# Antibody Fv mutations against a DUF6916 protein

Target, a DUF6916 domain-containing protein from Sphingomonadales: MSDLTVDDFAVGEDYSVGAAEGLVLHLDLVQPLPQAVREGGGFRLEFVGPTAPVLPQAIYALSRDGEQRDIFLVPVARDARGVRYEAIFN

Starting Fv, the first reference: VH: EVQLVESGGGVVQPGRSLRLSCAASGFTFGRYEMHWVRQAPGKGLEWVAVITKYDFDKYYADSVKGRFTISRDNSKSTLYLQMNNLRAEDTAVYYCARMLLGNSFRRGEFIGPFDYWGQGTLVTVSS VL: QSVLTQPPSVSAAPGQKVTISCSGSSSIIGRSSVSWYQQLPGTAPKLLIYDKNKSPSGIPDRFSGSKSGTSATLGITGLQTGDEADYYCGTYDFSLNRLVFGGGTKLTVL

In silico complex, binder last:
């Protein structure tokens, strides 16, 4: 029932991905978006995952410490170190 | 002052090809998912194609798969639609539209409106 | 083949209020907010309502939205002759990465 806020996320957290056994995403960036439509602004997350597989943009069940959140993720970069995924909260 | 300006429409015969462009300004183009939406004369809106942020993925309506190709040049802030093997039923005004896609603060809810549209370019396919 | 159903037309007199419905399956509406677009004659669509009842800057408060279950409603109060337009609902299908539109509703202000 409660809204998600930027304080629900911290750089350095690891999330497992539902339906993608063994896949872990590392939260590498939390960035405020003061121009967001919602009063009080929004925020942007970047996660880093392994080089393969590349997850298509979709809603994923991300889990950490027994809590699960459905997050829409969009791949935005890929290099030899991994794939970066963006989640925008507005 | 987000602006989207389509061009490249015209009259072509069935079976021919046409390339549409959409010049974008007022925002960081590569960071936005972009779409084409069309509207036949006197009809409703029909979604045509999407290219995701930067250009990771592309998706198409079944009616255009295999004939249309969406692309983008992020350095020129330009969206394209290559339309091959055109048919009479492709006659429409073609709009480019910017998607505001994301997560809601409300858990398990998501947002996906077209927040900006161009004015459209008319494609007429007739013999 | 996802379908959003809207009435083909509605009408009311200036100053009155009108509602326009948009219904679909839970697979289409359940996860994504419904957006509403106004298309004035001869112009491109523009966004009126998104994320239930939010509006871009510059949209009058007399436009409102709501959502319940698999149905969404656009409300327009204080009708003006300039509100005569086609109105479309739309929702993003996050499983197919595409926008689904309703068939549109022509509003006549008599």
């Amino acid at each position: 029932m409660s809204d998600l806020t930027v304080d629900d996320f911290a750089v350095g957290e690891d999330y497992s991905v539902g339906a993608a056994e063994g896949l872990v995403l590392h939260l590498d960036l939390v960035q405020p978006l003061p121009q967001a439509v919602r009063e009080g602004g929004g925020f942007r997350l970047e996660f880093v995952g392994p080089t393969a597989p590349v997850l298509p943009q979709a809603i994923y069940a991300l889990s950490r410490d027994g809590e699960q959140r459905d997050i829409f993720l969009v791949p935005v970069a890929r290099d030899a170190r991994g794939v970066r995924y963006e989640a925008i909260f507005n | 002052e987000v602006q989207l300006v389509e061009s490249g429409g015209g009259v072509v015969q069935p079976g021919r090809s046409l390339r549409l462009s959409c010049a974008a300004s007022g925002f960081t183009f590569g960071r936005y998912e972009m779409h084409w939406v069309r509207q036949a004369p006197g009809k409703g809106l029909e979604w045509v194609a999407v290219i995701t942020k930067y250009d990771f993925d592309k998706y198409y309506a079944d009616s255009v798969k295999g004939r249309f190709t969406i692309s983008r040049d992020n350095s020129k802030s330009t969206l394209y639609l290559q339309m091959n093997n055109l048919r009479a039923e492709d006659t429409a005004v073609y709009y480019c539209a910017r998607m505001l896609l994301g997560n809601s603060f409300r858990r398990g809810e998501f947002i996906g409106p077209f927040d900006y549209w161009g004015q459209g370019t008319l494609v007429t396919v007739s013999s | 083949q996802s379908v959003l159903t809207q009435p083909p037309s509605v009408s009311a007199a200036p100053g009155q209020k009108v509602t326009i419905s948009c219904s679909g399956s839970s697979s289409i509406i359940g996860r994504s907010s419904v957006s509403w677009y106004q298309q004035l004659p001869g112009t491109a669509p523009k966004l009126l309502i998104y994320d239930k009842n939010k509006s871009p800057s510059g949209i009058p408060d007399r436009f409102s939205g709501s959502k319940s279950g698999t149905s969404a409603t656009l409300g327009i109060t204080g009708l003006q002759t300039g509100d005569e337009a086609d109105y479309y609902c739309g929702t993003y299908d996050f499983s197919l990465n595409r926008l689904v539109f309703g068939g549109g509703t022509k509003l006549t202000v008599l």

The site comprised target strands around I59, D70–A77 and E86–N90, plus the N-terminus and loops bearing R38 and Q57. H: and L: mark the binder's heavy and light chains, each numbered sequentially; unprefixed residues belong to the target. All structures, and all gains or losses in binding, were computed rather than measured.

## Step 1: L to F at H:101, Y to N at L:92

The predicted annotation for L to F at position H:101 with Y to N at L:92 was strongly affinity-reducing. In CDR-H3, phenylalanine lay against F72 as leucine had. In CDR-L3, the shorter asparagine lost tyrosine's hydrogen bond to Q57, and L:N97 lost contacts there too. The visible damage was on the light chain, but either mutation could have been responsible.

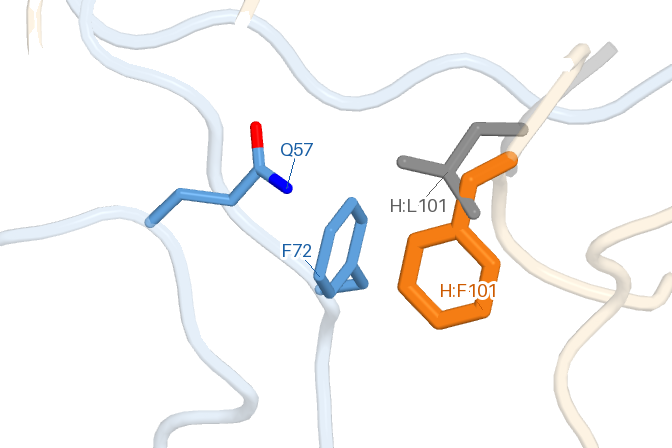
L to F at H:101 with Q57 and F72, the old side chain in gray, the new in orange and target residues in blue. Each close-up shows one of several predicted models, with close polar atoms joined by dashes; the description keeps to bonds found in a majority of the models.

## Step 2: N to Y at H:103, R to E at H:106

With N to Y at position H:103 and R to E at H:106, predicted binding went down sharply. H:N103 had hydrogen-bonded to the backbone of F72 and I88, while its own backbone paired with I88 and N90. Tyrosine touched I59 and F72 but made none of those bonds. H:E106 also put negative charge near D3, a likely repulsion.

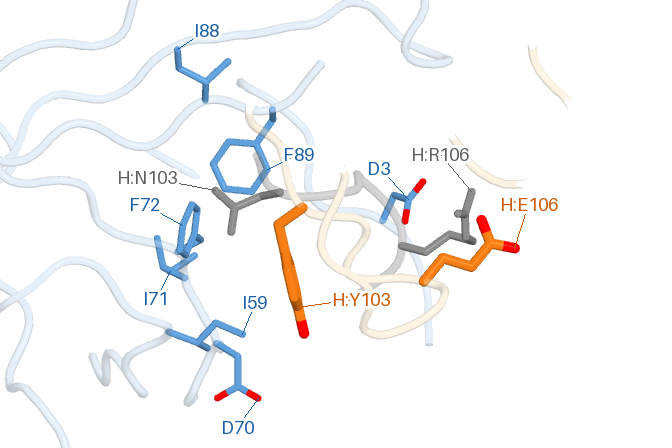
N to Y at H:103 and R to E at H:106, with D3, F72 and I88.

## Step 3: F to G at H:105, F to Y at H:110

After F to G at position H:105 and F to Y at H:110, the binder was predicted to hold on about as tightly as the reference. Glycine gave up the ring's contacts with R38, F43 and F89, and H:Y110 kept only F72 from a patch that included I59, D70 and I71. New contacts, including a hydrogen bond from the H:S104 backbone to R38, may have compensated. Neither mutation was kept.

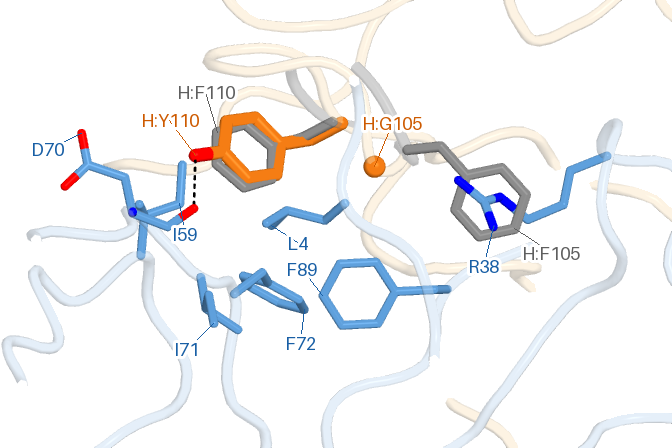
F to G at H:105 and F to Y at H:110, with R38, F72 and F89.

## Step 4: N to D at H:103, F to Y at H:110

Here N to D at position H:103 with F to Y at H:110 greatly lowered predicted binding. Aspartate resembles asparagine, but its side chain cannot donate hydrogen bonds. It left the target backbone for a salt bridge with R38, and the pose shifted. H:Y110 again touched only F72, as in the neutral step 3, so suspicion fell on the aspartate.

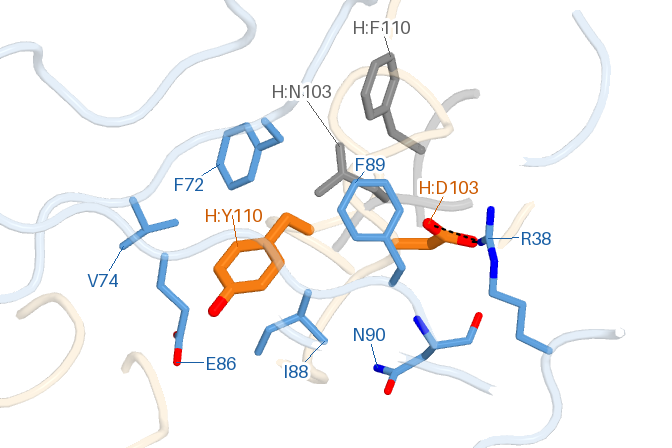
N to D at H:103 and F to Y at H:110, with R38, F72 and I88.

## Step 5: F to G at H:105, R to S at L:31

The bottom line on F to G at position H:105 with R to S at L:31 was poorer predicted binding. Glycine again surrendered the ring's contacts. In CDR-L1, serine lost arginine's salt bridge to D70 and only grazed I59. That loss, or the absence of H:Y110, might explain the difference from step 3.

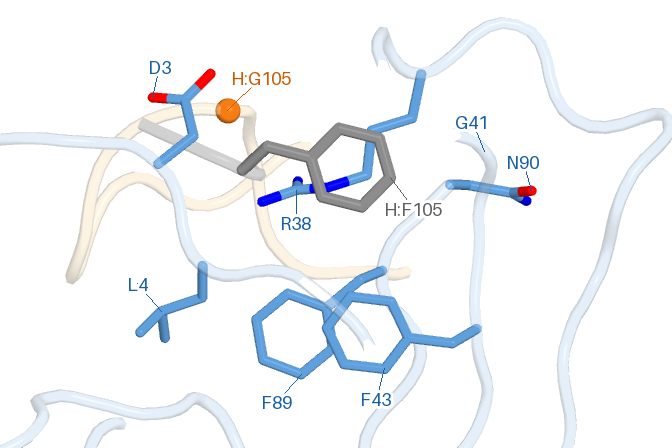
F to G at H:105, with L4, R38, F43 and F89.

## Step 6: E to R at H:33, F to W at H:110

For E to R at position H:33 with F to W at H:110, the predicted annotation was strongly affinity-reducing. The complex could not be placed reliably, so the new contacts were unknown. Reversing the charge of Q57's hydrogen-bond partner in CDR-H1, or crowding the I59–F72 patch with a larger ring, could have contributed.

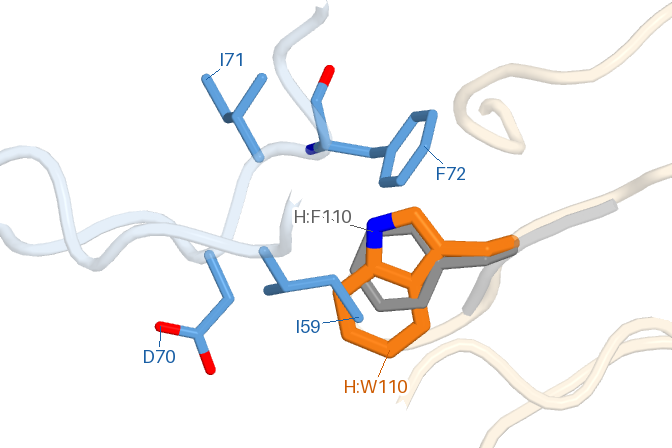
F to W at H:110, with I59, D70, I71 and F72.

## Step 7: Y to F at H:59, N to Q at H:103

On changing Y to F at position H:59 and N to Q at H:103, predicted binding went down. H:59 lost only a faint contact with P56. Glutamine preserved the backbone pairing, but its amide bonded to D70 and F72 instead of F72 and I88. H:F105 also slipped from D3 and F43, suggesting that the extra methylene strained the loop's fit.

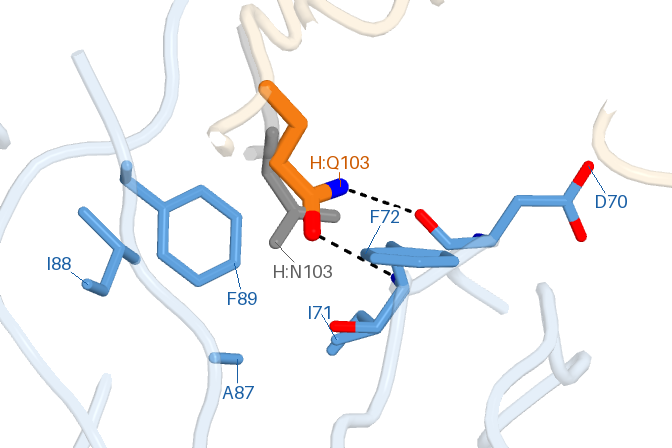
N to Q at H:103, with D70, F72 and I88.

## Step 8: R to K at H:31, F to L at H:56

After R to K at position H:31 and F to L at H:56, the modelled grip was about as tight as the reference's. Lysine avoided arginine's close approach to the like-charged R44. Leucine lost the ring's contacts with P75–A77, although H:Y54 picked up P75, and light-chain contacts with Q57 thinned. Gains and losses may have cancelled, and the reference stayed.

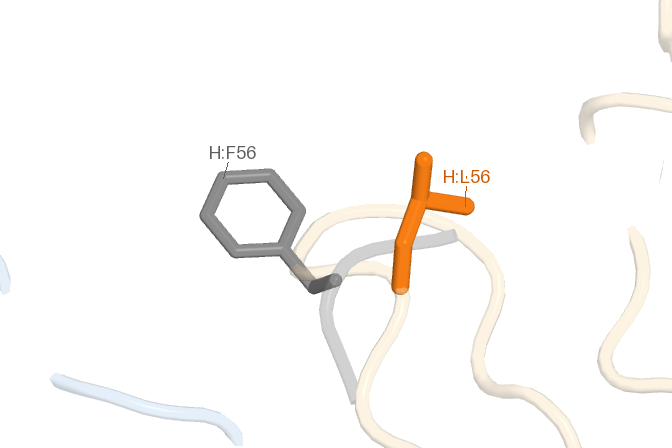
F to L at H:56, with the old binder laid onto the new pose.

## Step 9: Y to V at H:59, Y to M at L:50

Here Y to V at position H:59 with Y to M at L:50 lowered predicted binding. Valine no longer brushed P56, and methionine only skimmed V37, where the framework tyrosine had rested. These small losses did not clearly explain the result.

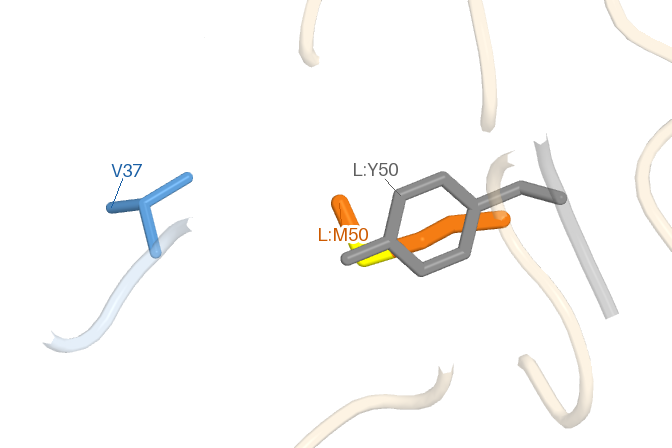
Y to M at L:50, with V37.

## Step 10: F to Y at H:56, Y to S at L:50

For F to Y at position H:56 with Y to S at L:50, the bottom line was poorer predicted binding. H:Y56 left the largely nonpolar P75–A77 stretch, and serine did not reach V37. Since step 8 had tolerated losing the H:56 contacts, L:Y50 was the likelier cause, though it was never changed alone.

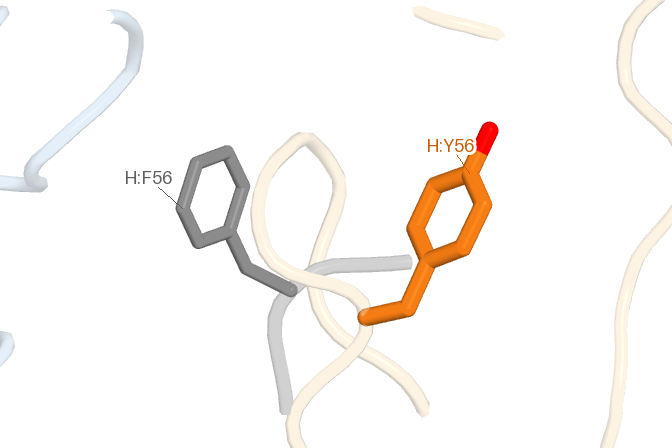
F to Y at H:56, with the old binder laid onto the new pose.

## Step 11: K to W at L:54, Y to T at L:92

K to W at position L:54 with Y to T at L:92 was annotated as strongly reducing predicted affinity. Lysine in CDR-L2 had lightly touched R38 and N90, and tyrosine had bonded to Q57. No dependable pose emerged, leaving the cause open, although L:Y92 had also been replaced in step 1.

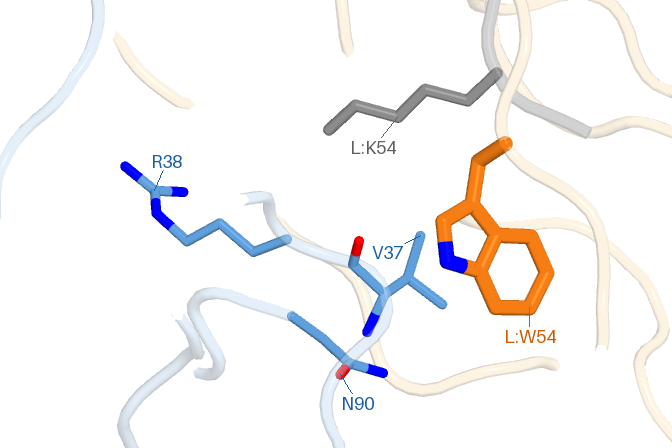
K to W at L:54, with V37, R38 and N90.

## Step 12: N to I at H:103, F to E at H:105

With N to I at position H:103 and F to E at H:105, predicted binding fell steeply. Isoleucine sat against I71, F72 and F89 without asparagine's hydrogen bonds. Glutamate abandoned F43 and F89 and approached the acidic D3 and E39. Both probably mismatched their surroundings.

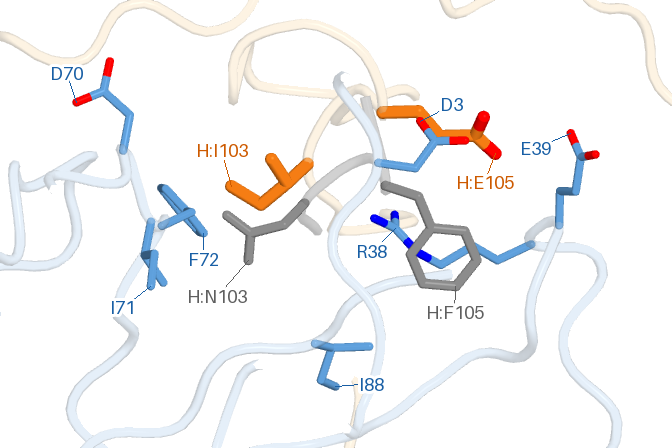
N to I at H:103 and F to E at H:105, with D3, E39, F72 and I88.

## Step 13: G to V at H:102, R to P at H:107

After G to V at position H:102 and R to P at H:107, the binder was predicted to hold on more tightly than the reference. Valine nestled against I88, which glycine had hardly reached. Proline kept the L4 contact and lost a hydrogen bond to the S2 backbone, but removed a positive charge near R69. Nonpolar contact, reduced repulsion and a stiffer CDR-H3 could each have helped. This design became the reference.

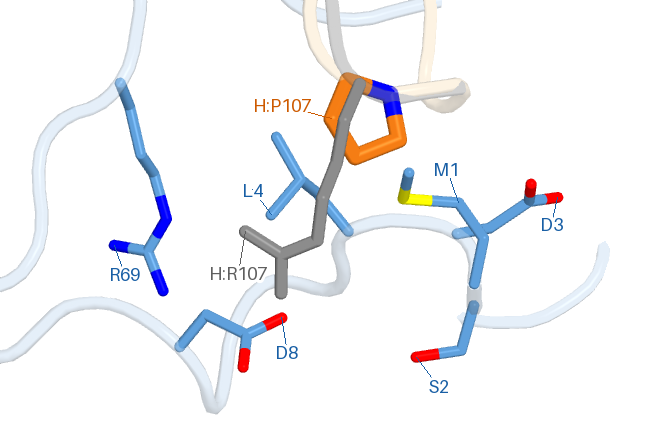
R to P at H:107, with S2, L4 and R69.

## Step 14: D to N at H:57, V to D at H:102

Here D to N at position H:57 with V to D at H:102 sharply lowered predicted binding. H:N57 gained firmer contact with P56 and a bond to the Q57 backbone. H:D102 bonded to N90 but set a charge against hydrophobic I88, and H:N103 lost its backbone bond to N90. The new bonds perhaps could not repay the cost of shielding that charge from water.

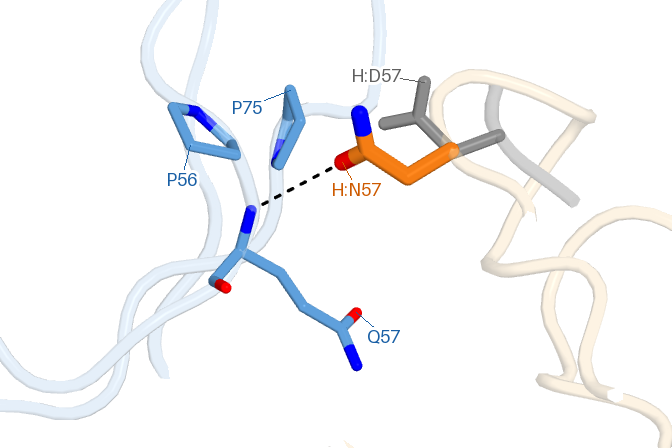
D to N at H:57, with P56, Q57 and P75.

## Step 15: F to L at H:105, F to Y at H:110

The bottom line on F to L at position H:105 with F to Y at H:110 was improved predicted binding. Leucine gave up R38, G41 and G42 but retained F43 and F89 and added a backbone bond to N90. Tyrosine stayed against I59 and F72 and gained a hydrogen bond to the D70 backbone, unseen in steps 3 and 4. Either new bond may have helped, and both mutations entered the reference.

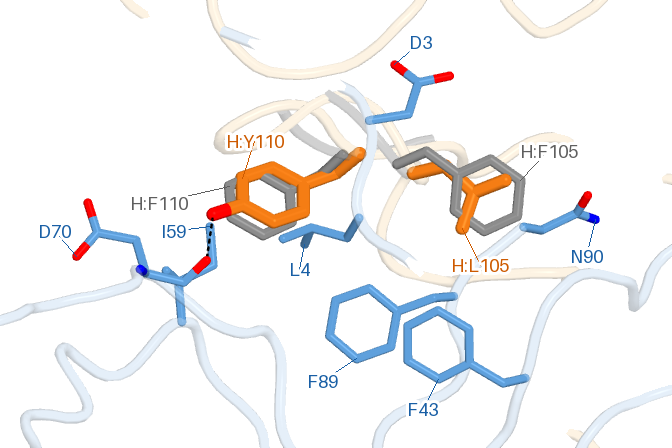
F to L at H:105 and F to Y at H:110, with F43, D70, F89 and N90.

## Step 16: R to Q at H:106, Y to G at L:92

The predicted annotation for R to Q at position H:106 with Y to G at L:92 was strongly affinity-reducing. The old residues had only brushed D3 and Q57, respectively, and the new ones made no lasting contact. Elsewhere, H:N103 lost its N90 bond and H:L105 left F43, so the damage may have been indirect, through loop shape. The reference stayed.

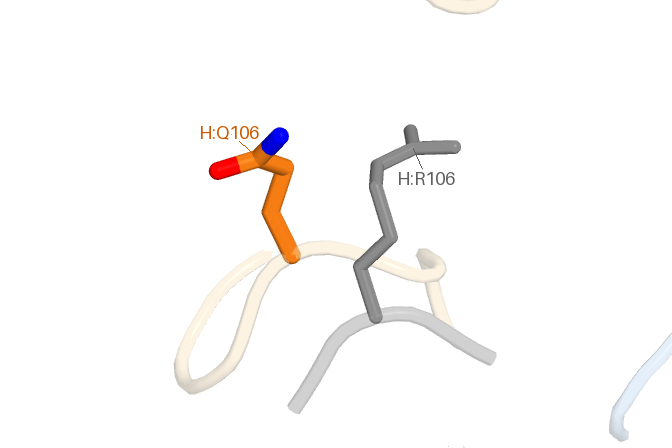
R to Q at H:106, with the old binder laid onto the new pose.

## What the target wanted

The best design, from step 15, carried H:V102, H:L105, H:P107 and H:Y110: VH: EVQLVESGGGVVQPGRSLRLSCAASGFTFGRYEMHWVRQAPGKGLEWVAVITKYDFDKYYADSVKGRFTISRDNSKSTLYLQMNNLRAEDTAVYYCARMLLVNSLRPGEYIGPFDYWGQGTLVTVSS VL: QSVLTQPPSVSAAPGQKVTISCSGSSSIIGRSSVSWYQQLPGTAPKLLIYDKNKSPSGIPDRFSGSKSGTSATLGITGLQTGDEADYYCGTYDFSLNRLVFGGGTKLTVL

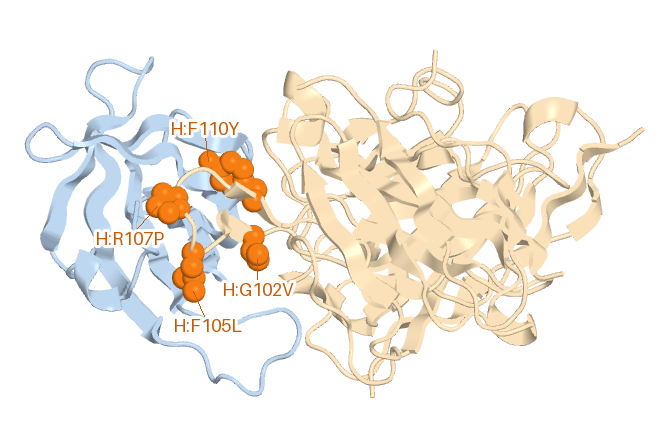
The final complex, with the target pale blue, the binder pale orange and side chains differing from the start as orange spheres.

CDR-H3 carried most of the modelled interface. The predictions favored asparagine at H:103, whose short amide bonded to the target backbone, with nonpolar residues around it: H:L101 on F72, H:V102 on I88, H:L105 on F43 and F89, and H:P107 on M1 and L4. H:Y110 supplied a ring for I59 and F72 and a hydrogen bond to D70. Beyond that loop, H:E33 bonded to Q57, H:K53 paired with E86, H:Y54 and H:F56 covered V76, and L:F94 met I59 and F72.

The predictions disfavored acidic residues at H:102, H:103, H:105 and H:106, and every design that replaced H:N103, H:Y59, L:Y50 or L:Y92. Because all mutations came in pairs, these preferences remained inferences about individual positions.